Q: The target is a DUF3168 domain-containing protein from Microbacterium.

Target sequence: MKFTDTEAEVIAFLSERLDNVPVSLRVPTARPTRFVRVWGSGGDGVNRVVDDVQLTIEAWSDDDEDAGALALRARDLLLNESSVLPLVRRIQATRPYFAPDPVTEVPRYRFTARLRVRAAR

Starting minibinder sequence: SSLREILERWERMREELRNMFRDWSDTVDMSPEEWRDFVKQFRQDMRRIDRFFERRIERWLRSQ

Predicted structure:
């Protein structure tokens, strides 16, 4: 039951460092104009000895350039300031790309991060 | 903004997604299940880009 802890740790890490930007797993019902969403595939039947966690990080804003800048800031924080994440040994991340919300057309930038994690215990 | 600017941005956004997909596939070893999910997401995101710019073009056409 320890594999989902990484999502929560990344959410907390980004929340503390992205000034006044909500960070959550799900899109909030009362959607903010700017926020970051973090989610990953912790699928059933996945090899339990896998020490890599893959997360998708999305930055949402009403402005295209702001969404891109927010995604880049989140990525930079992960790559450059994540030593405080106690079990994470290495992070790899893609460049952010434009992936607008198909229903609302809200600007959204997305990137993928893979975190090499030492298993607890 | 002009139709040319919309089309140029559309091509650029598609190219950035293709570059991300290629770079990630070269960088990480994924299981078959992870690969299947990654390809599915890539296809969905490409469709999101295309729908966004198709709507922008339609709005531009109506404004002429």

A: Every structure and binding outcome here is a computed prediction, not a measurement.

Q: Do L17R, T27M and R56Q together give the binder better affinity than it starts with?

A: Yes, predicted affinity is better, and this becomes the working design. In the binder's first helix, T27 only grazes target Q92, whereas the longer M27 lies against Q92 and A93 and makes a backbone hydrogen bond to target R114. Binder R17 meets target Y97 as the leucine does, and position 56 has no lasting contact either way. The pose shifts: binder E16 gains target Y97 and Y109, while binder W24 leaves Q92 and A93. No single change can take the credit.

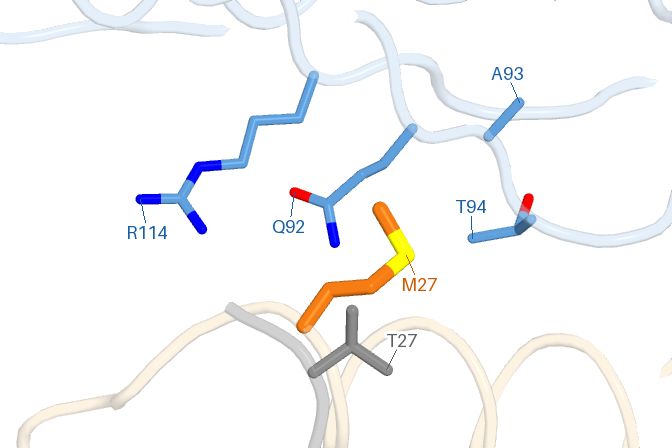
T27M beside target Q92, A93, T94 and R114, with the old side chain gray, the new one orange and target residues blue. In every panel, a dashed line is a polar contact in that particular model; the description keeps to bonds found in a majority of the models.

Q: Were the binder to carry N19I, how would it fare?

A: Far worse than the working design, by prediction. Either side chain at this first-helix position rests against target R95, but with isoleucine there, binder D23 loses its salt bridge to that arginine. A nonpolar neighbor may suit this charged spot poorly.

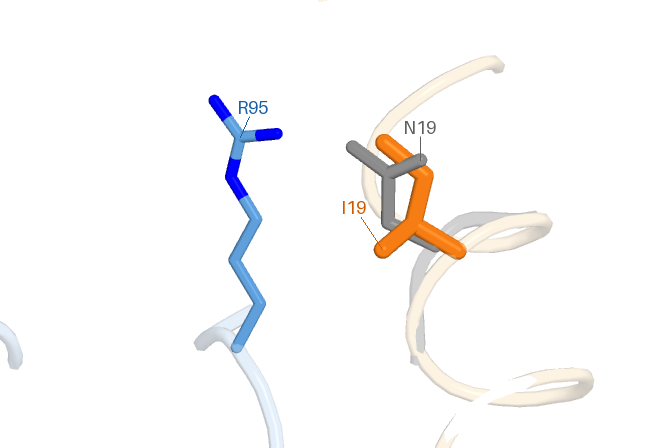
N19I beside target R95.

Q: Can the D23E variant out-bind the working design?

A: No, it is predicted to fall short. In the first helix, both acids form a salt bridge with target R95 and hydrogen-bond to its backbone. The longer glutamate, however, leans on R95 instead of target T94, and binder E16 stops packing against target Y109. Reach seems to matter as well as charge.

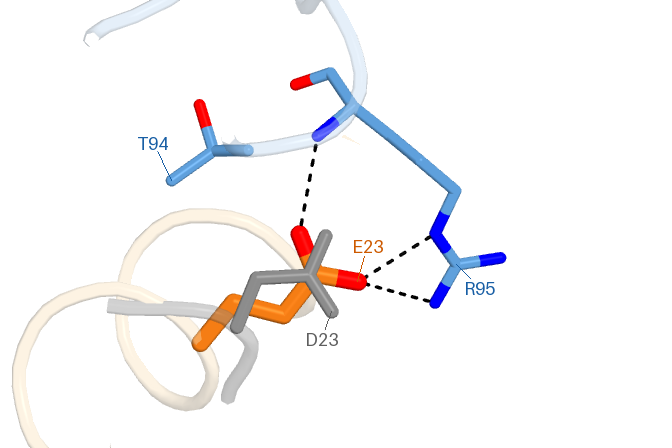
D23E with target T94 and R95.

Q: After D45R, does the binder hold the target more or less avidly?

A: Much less avidly, the prediction suggests. D45, in the binder's second helix, hydrogen-bonds to target Y97. With arginine there, no reliable arrangement of the complex emerges. A long, positive side chain probably cannot replace a short hydrogen-bond acceptor.

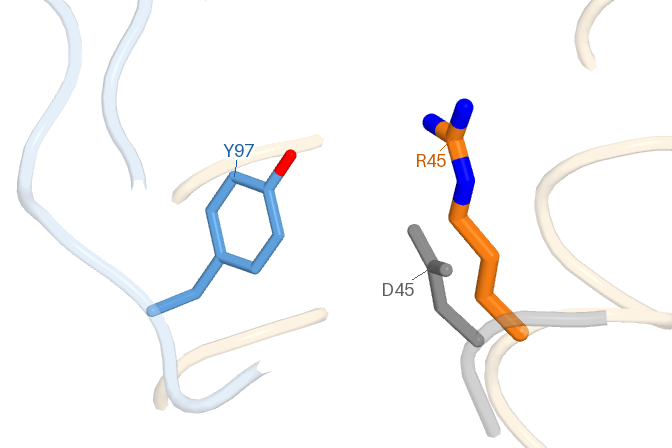
D45R beside target Y97.

Q: Do E16G, M27V and F52Y make a better or a worse binder?

A: A far worse one, as modelled. In the first helix, G16 gives up the glutamate's hydrogen bond to target Y109 and hardly reaches Y97, while V27 sits against target R114 instead of Q92 and A93. In the second helix, Y52 keeps target F98 and P100, adds P107 and hydrogen-bonds to D64. The losses may outweigh these gains, and glycine tends to weaken helices, but the effects cannot be separated.

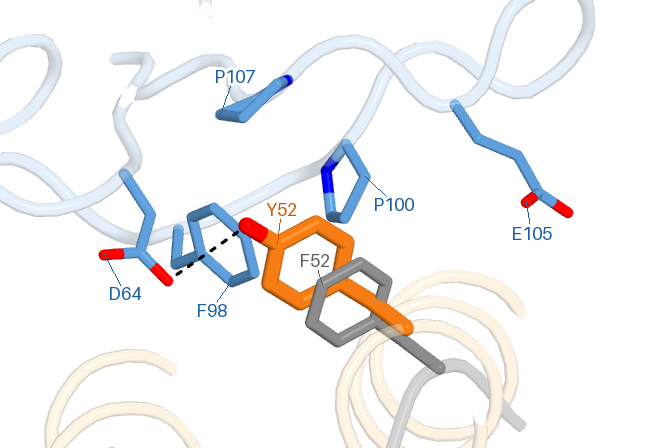
F52Y among target D64, F98, P100, E105 and P107.

Q: Does I49V improve affinity over the working design?

A: No, predicted affinity is much poorer. I49, in the binder's second helix, only brushes target F98, and valine actually packs against it. Elsewhere, binder M27 gains contacts, while binder M20 loses target T94 and binder W24 loses target R114. These mixed shifts do not clearly explain so large a drop.

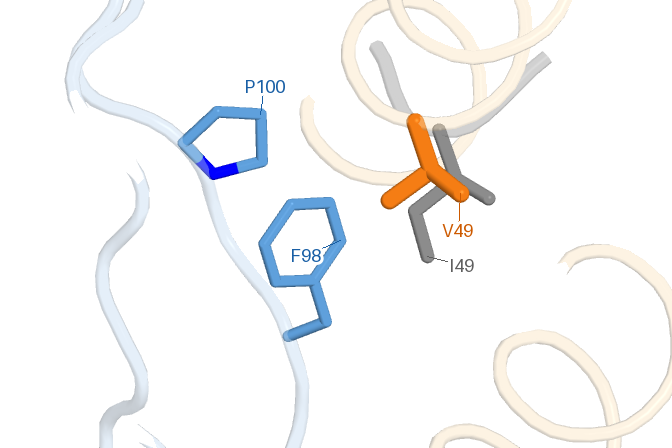
I49V with target F98 and P100.

Q: How would the binder fare with N19D, V28I and F52A?

A: It is predicted to do worse than the working design. Binder D19 adds a salt bridge to target R95, and I28, in the binder's loop, settles against target Q92 and R114. But A52 touches target P102 in place of the phenylalanine's partners, F98 and P100. The pose shifts, and binder M27 loses its backbone hydrogen bond to R114. Removing the ring is a plausible cost, though it is not isolated here.

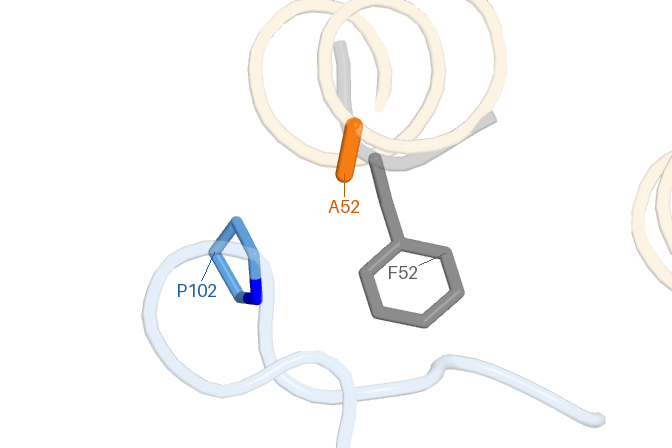
F52A near target P102, with the old binder laid onto the new pose.

Q: Can W24Q bind more tightly than the working design?

A: No, its computed binding is weaker. W24, in the binder's first helix, spreads across target Q54, T94, T112 and R114. Glutamine hydrogen-bonds to Q54 but packs only against T112. The new polar bond apparently does not make up for the broad ring.

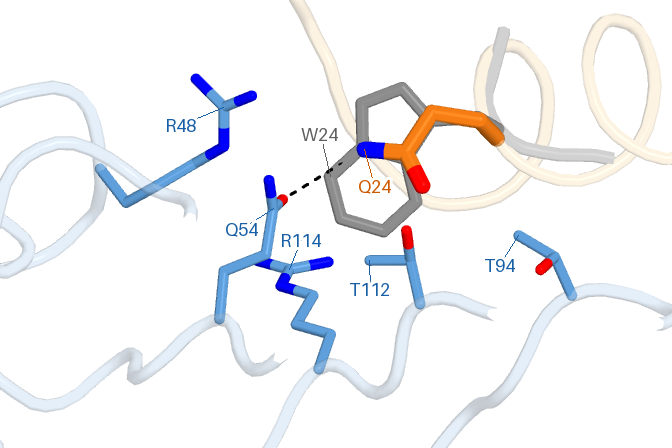
W24Q among target R48, Q54, T94, T112 and R114.

Q: With M20D, is binding more or less avid?

A: It is predicted to be far less avid. M20, in the binder's first helix, lies against target T94 and Y97, and the aspartate variant cannot be placed on the target with confidence. Burying a charge against those residues is probably costly.

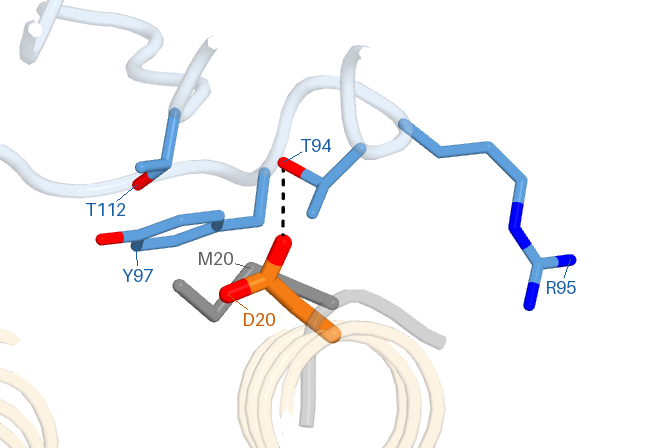
M20D with target T94, R95, Y97 and T112.

Q: Is the binder better or worse with M13D?

A: Far worse, according to the prediction. M13, also in the first helix, touches target D64 and F98. With aspartate, the binder's placement becomes uncertain. An acid would likely repel D64 and offer little nonpolar surface to the F98 ring.

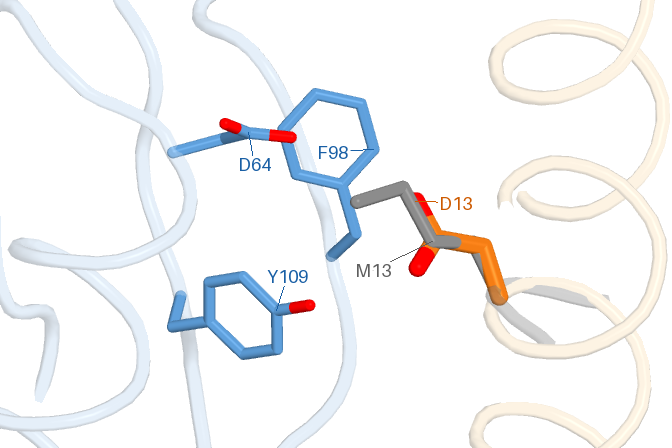
M13D near target D64, F98 and Y109, with the variant laid onto the earlier design's pose.

Q: Does N19F give better affinity than the working design has?

A: No, expected affinity is far poorer. Phenylalanine meets target R95 as asparagine does, and binder M13 gains target Y109, so the contacts leave the result unexplained. Taken with N19I, it suggests that hydrophobic side chains are unwelcome here.

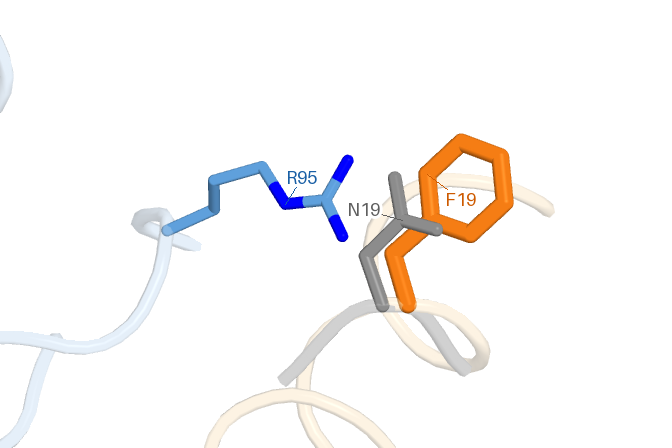
N19F beside target R95.

Q: Were the binder to carry M20F, how would it compare?

A: The prediction puts it far behind the working design. Phenylalanine keeps the methionine's contacts with target T94 and Y97 and adds T112, so no lost contact accounts for the drop. A rigid, bulky ring may fit poorly where the binder's first helix meets the target, in a space to which flexible methionine can adapt.

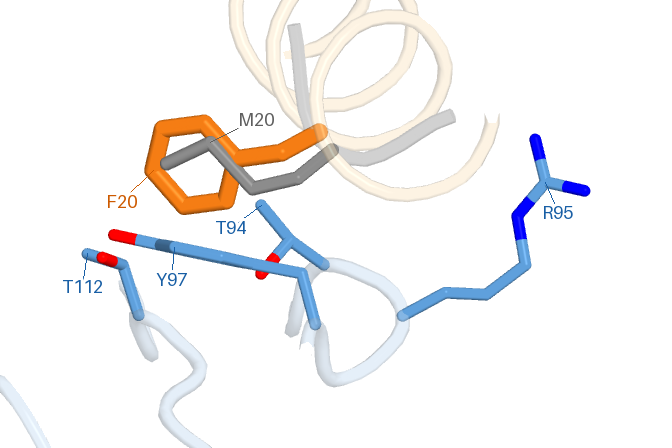
M20F with target T94, R95, Y97 and T112.

Q: Can the R51E variant out-bind the working design?

A: Yes, it is predicted to, and R51E joins the working design. Neither side chain at this second-helix position keeps in contact with the target, though binder D45 now packs against target Y97. Reversing the charge might ease repulsion within the arginine-rich helix or with target arginines, but no direct contact accounts for the gain.

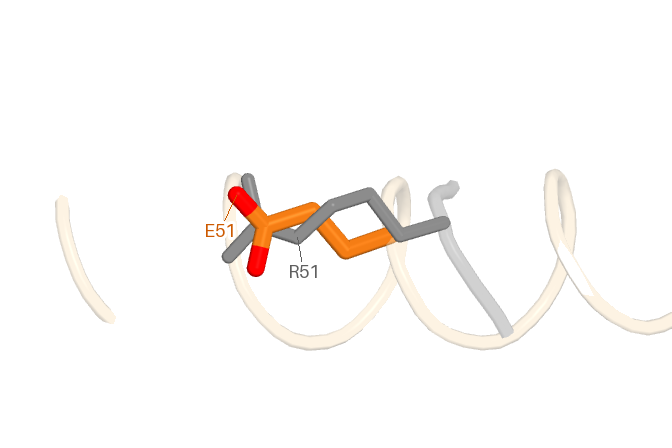
R51E, with no target residue close enough to be drawn.

Q: After R9L, does the binder hold the target more or less avidly?

A: Far less avidly, as modelled. R9, early in the binder's first helix, forms a salt bridge with target D64. Leucine cannot supply one, and the variant has no dependable docked position. The charge pair may anchor this end of the helix.

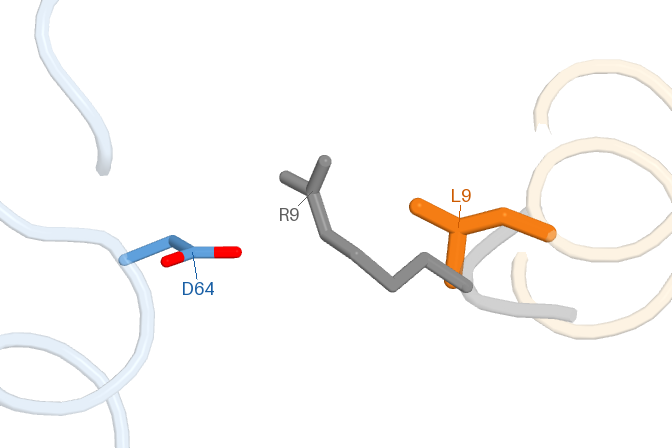
R9L beside target D64.

Q: Does W24L turn this into a better or a worse binder?

A: A much worse one, by prediction. Where the binder's tryptophan covers target Q54, T94, T112 and R114, the leucine variant finds no convincing place on the target. Leucine is hydrophobic but considerably smaller. Together with W24Q, this suggests that the site calls for a wide, flat ring, and that nonpolar character alone is not enough.

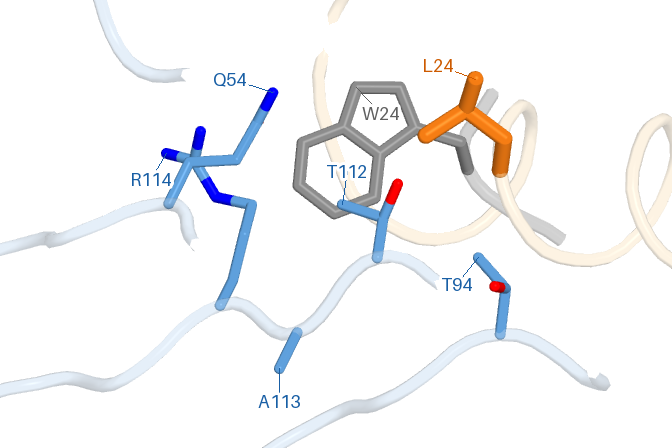
W24L among target Q54, T94, T112, A113 and R114.

Q: Does M20A give better affinity than the working design has?

A: Yes, computed affinity is better, and M20A is carried into the working design. Alanine stays against target Y97 and gives up the methionine's contact with target T94, so added contact is not the explanation. A small, uncharged side chain that favors helices may let the binder's first helix sit more comfortably. That reading also fits the poor results with bulky phenylalanine and charged aspartate.

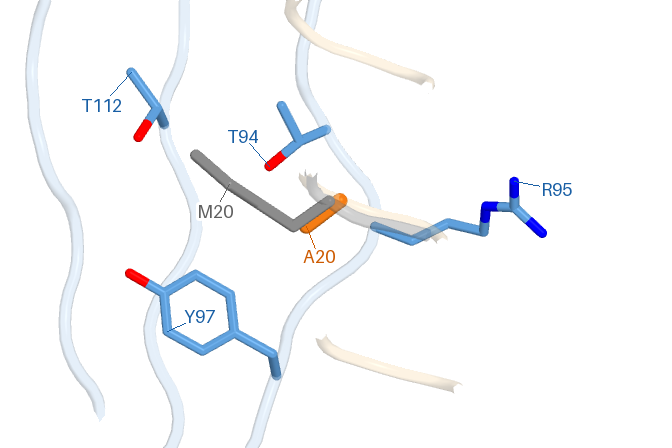
M20A with target T94, R95, Y97 and T112.

Q: How would the binder fare with M27E?

A: It is expected to fare far worse than the working design. At the end of the binder's first helix, glutamate loses the methionine's packing against target Q92 and A93, and its backbone hydrogen bond goes to Q92 instead of target R114. Binder W24 picks up Q92 and A93, and binder E34 forms a salt bridge with R114. Further back along the first helix, however, binder M13 leaves target D64, and binder E16 loses both target Y97 and its hydrogen bond to target Y109. Methionine's long nonpolar side chain may help seat the whole helix.

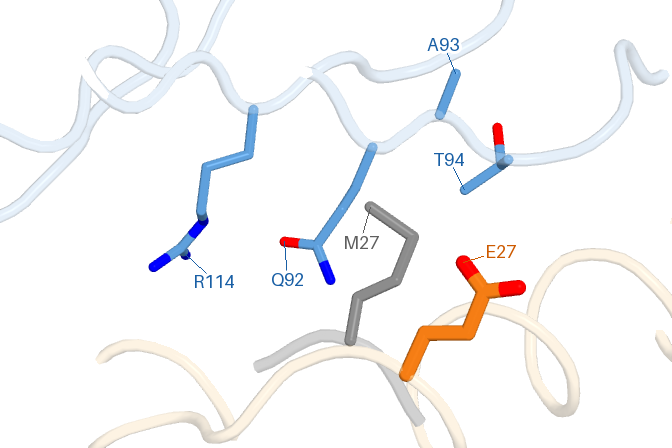
M27E beside target Q92, A93, T94 and R114.

Q: Which design is best overall?

A: The one carrying L17R, M20A, T27M, R51E and R56Q. It is predicted to bind far better than the starting design, and its interface is modelled with confidence.

Final minibinder sequence: SSLREILERWERMREERRNAFRDWSDMVDMSPEEWRDFVKQFRQDMRRIDEFFERQIERWLRSQ

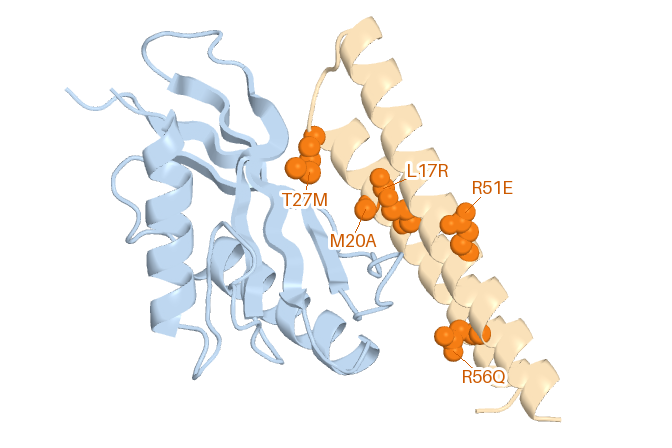
The whole final complex, with the target pale blue, the binder pale orange and the side chains that differ from the start as orange spheres.

Q: What does this target want from a binder?

A: The predictions favor a first helix that mixes charge pairs with closely fitted packing. Binder R9 pairs with target D64, and binder D23 with target R95, where the shorter acid does better than glutamate. Binder position 13 suits a nonpolar side chain against target F98, and position 20 a small, uncharged one against target Y97. Position 24 is best served by tryptophan, spread over target Q54, T94, T112, A113 and R114. At position 27, methionine is favored beside target Q92 and A93. Binder E16 hydrogen-bonds to target Y109, though its contribution is never isolated.

In the binder's second helix, the predictions favor keeping D45 for its hydrogen bond to target Y97, along with I49 and E51, whose value direct contacts do not explain. Binder F52 and F53 meet target F98, and binder R55 and R59 form salt bridges with target E105, but none of these four is changed on its own.

The predictions argue against hydrophobic replacements for binder N19, aspartate at 13 or 20, a bulky ring at 20, smaller side chains at 24, glutamate at 27, and removing the charge at 9 or reversing it at 45. They also show that extra contacts need not help: at position 20, the side chain that touches more of the target fares far worse than the small one.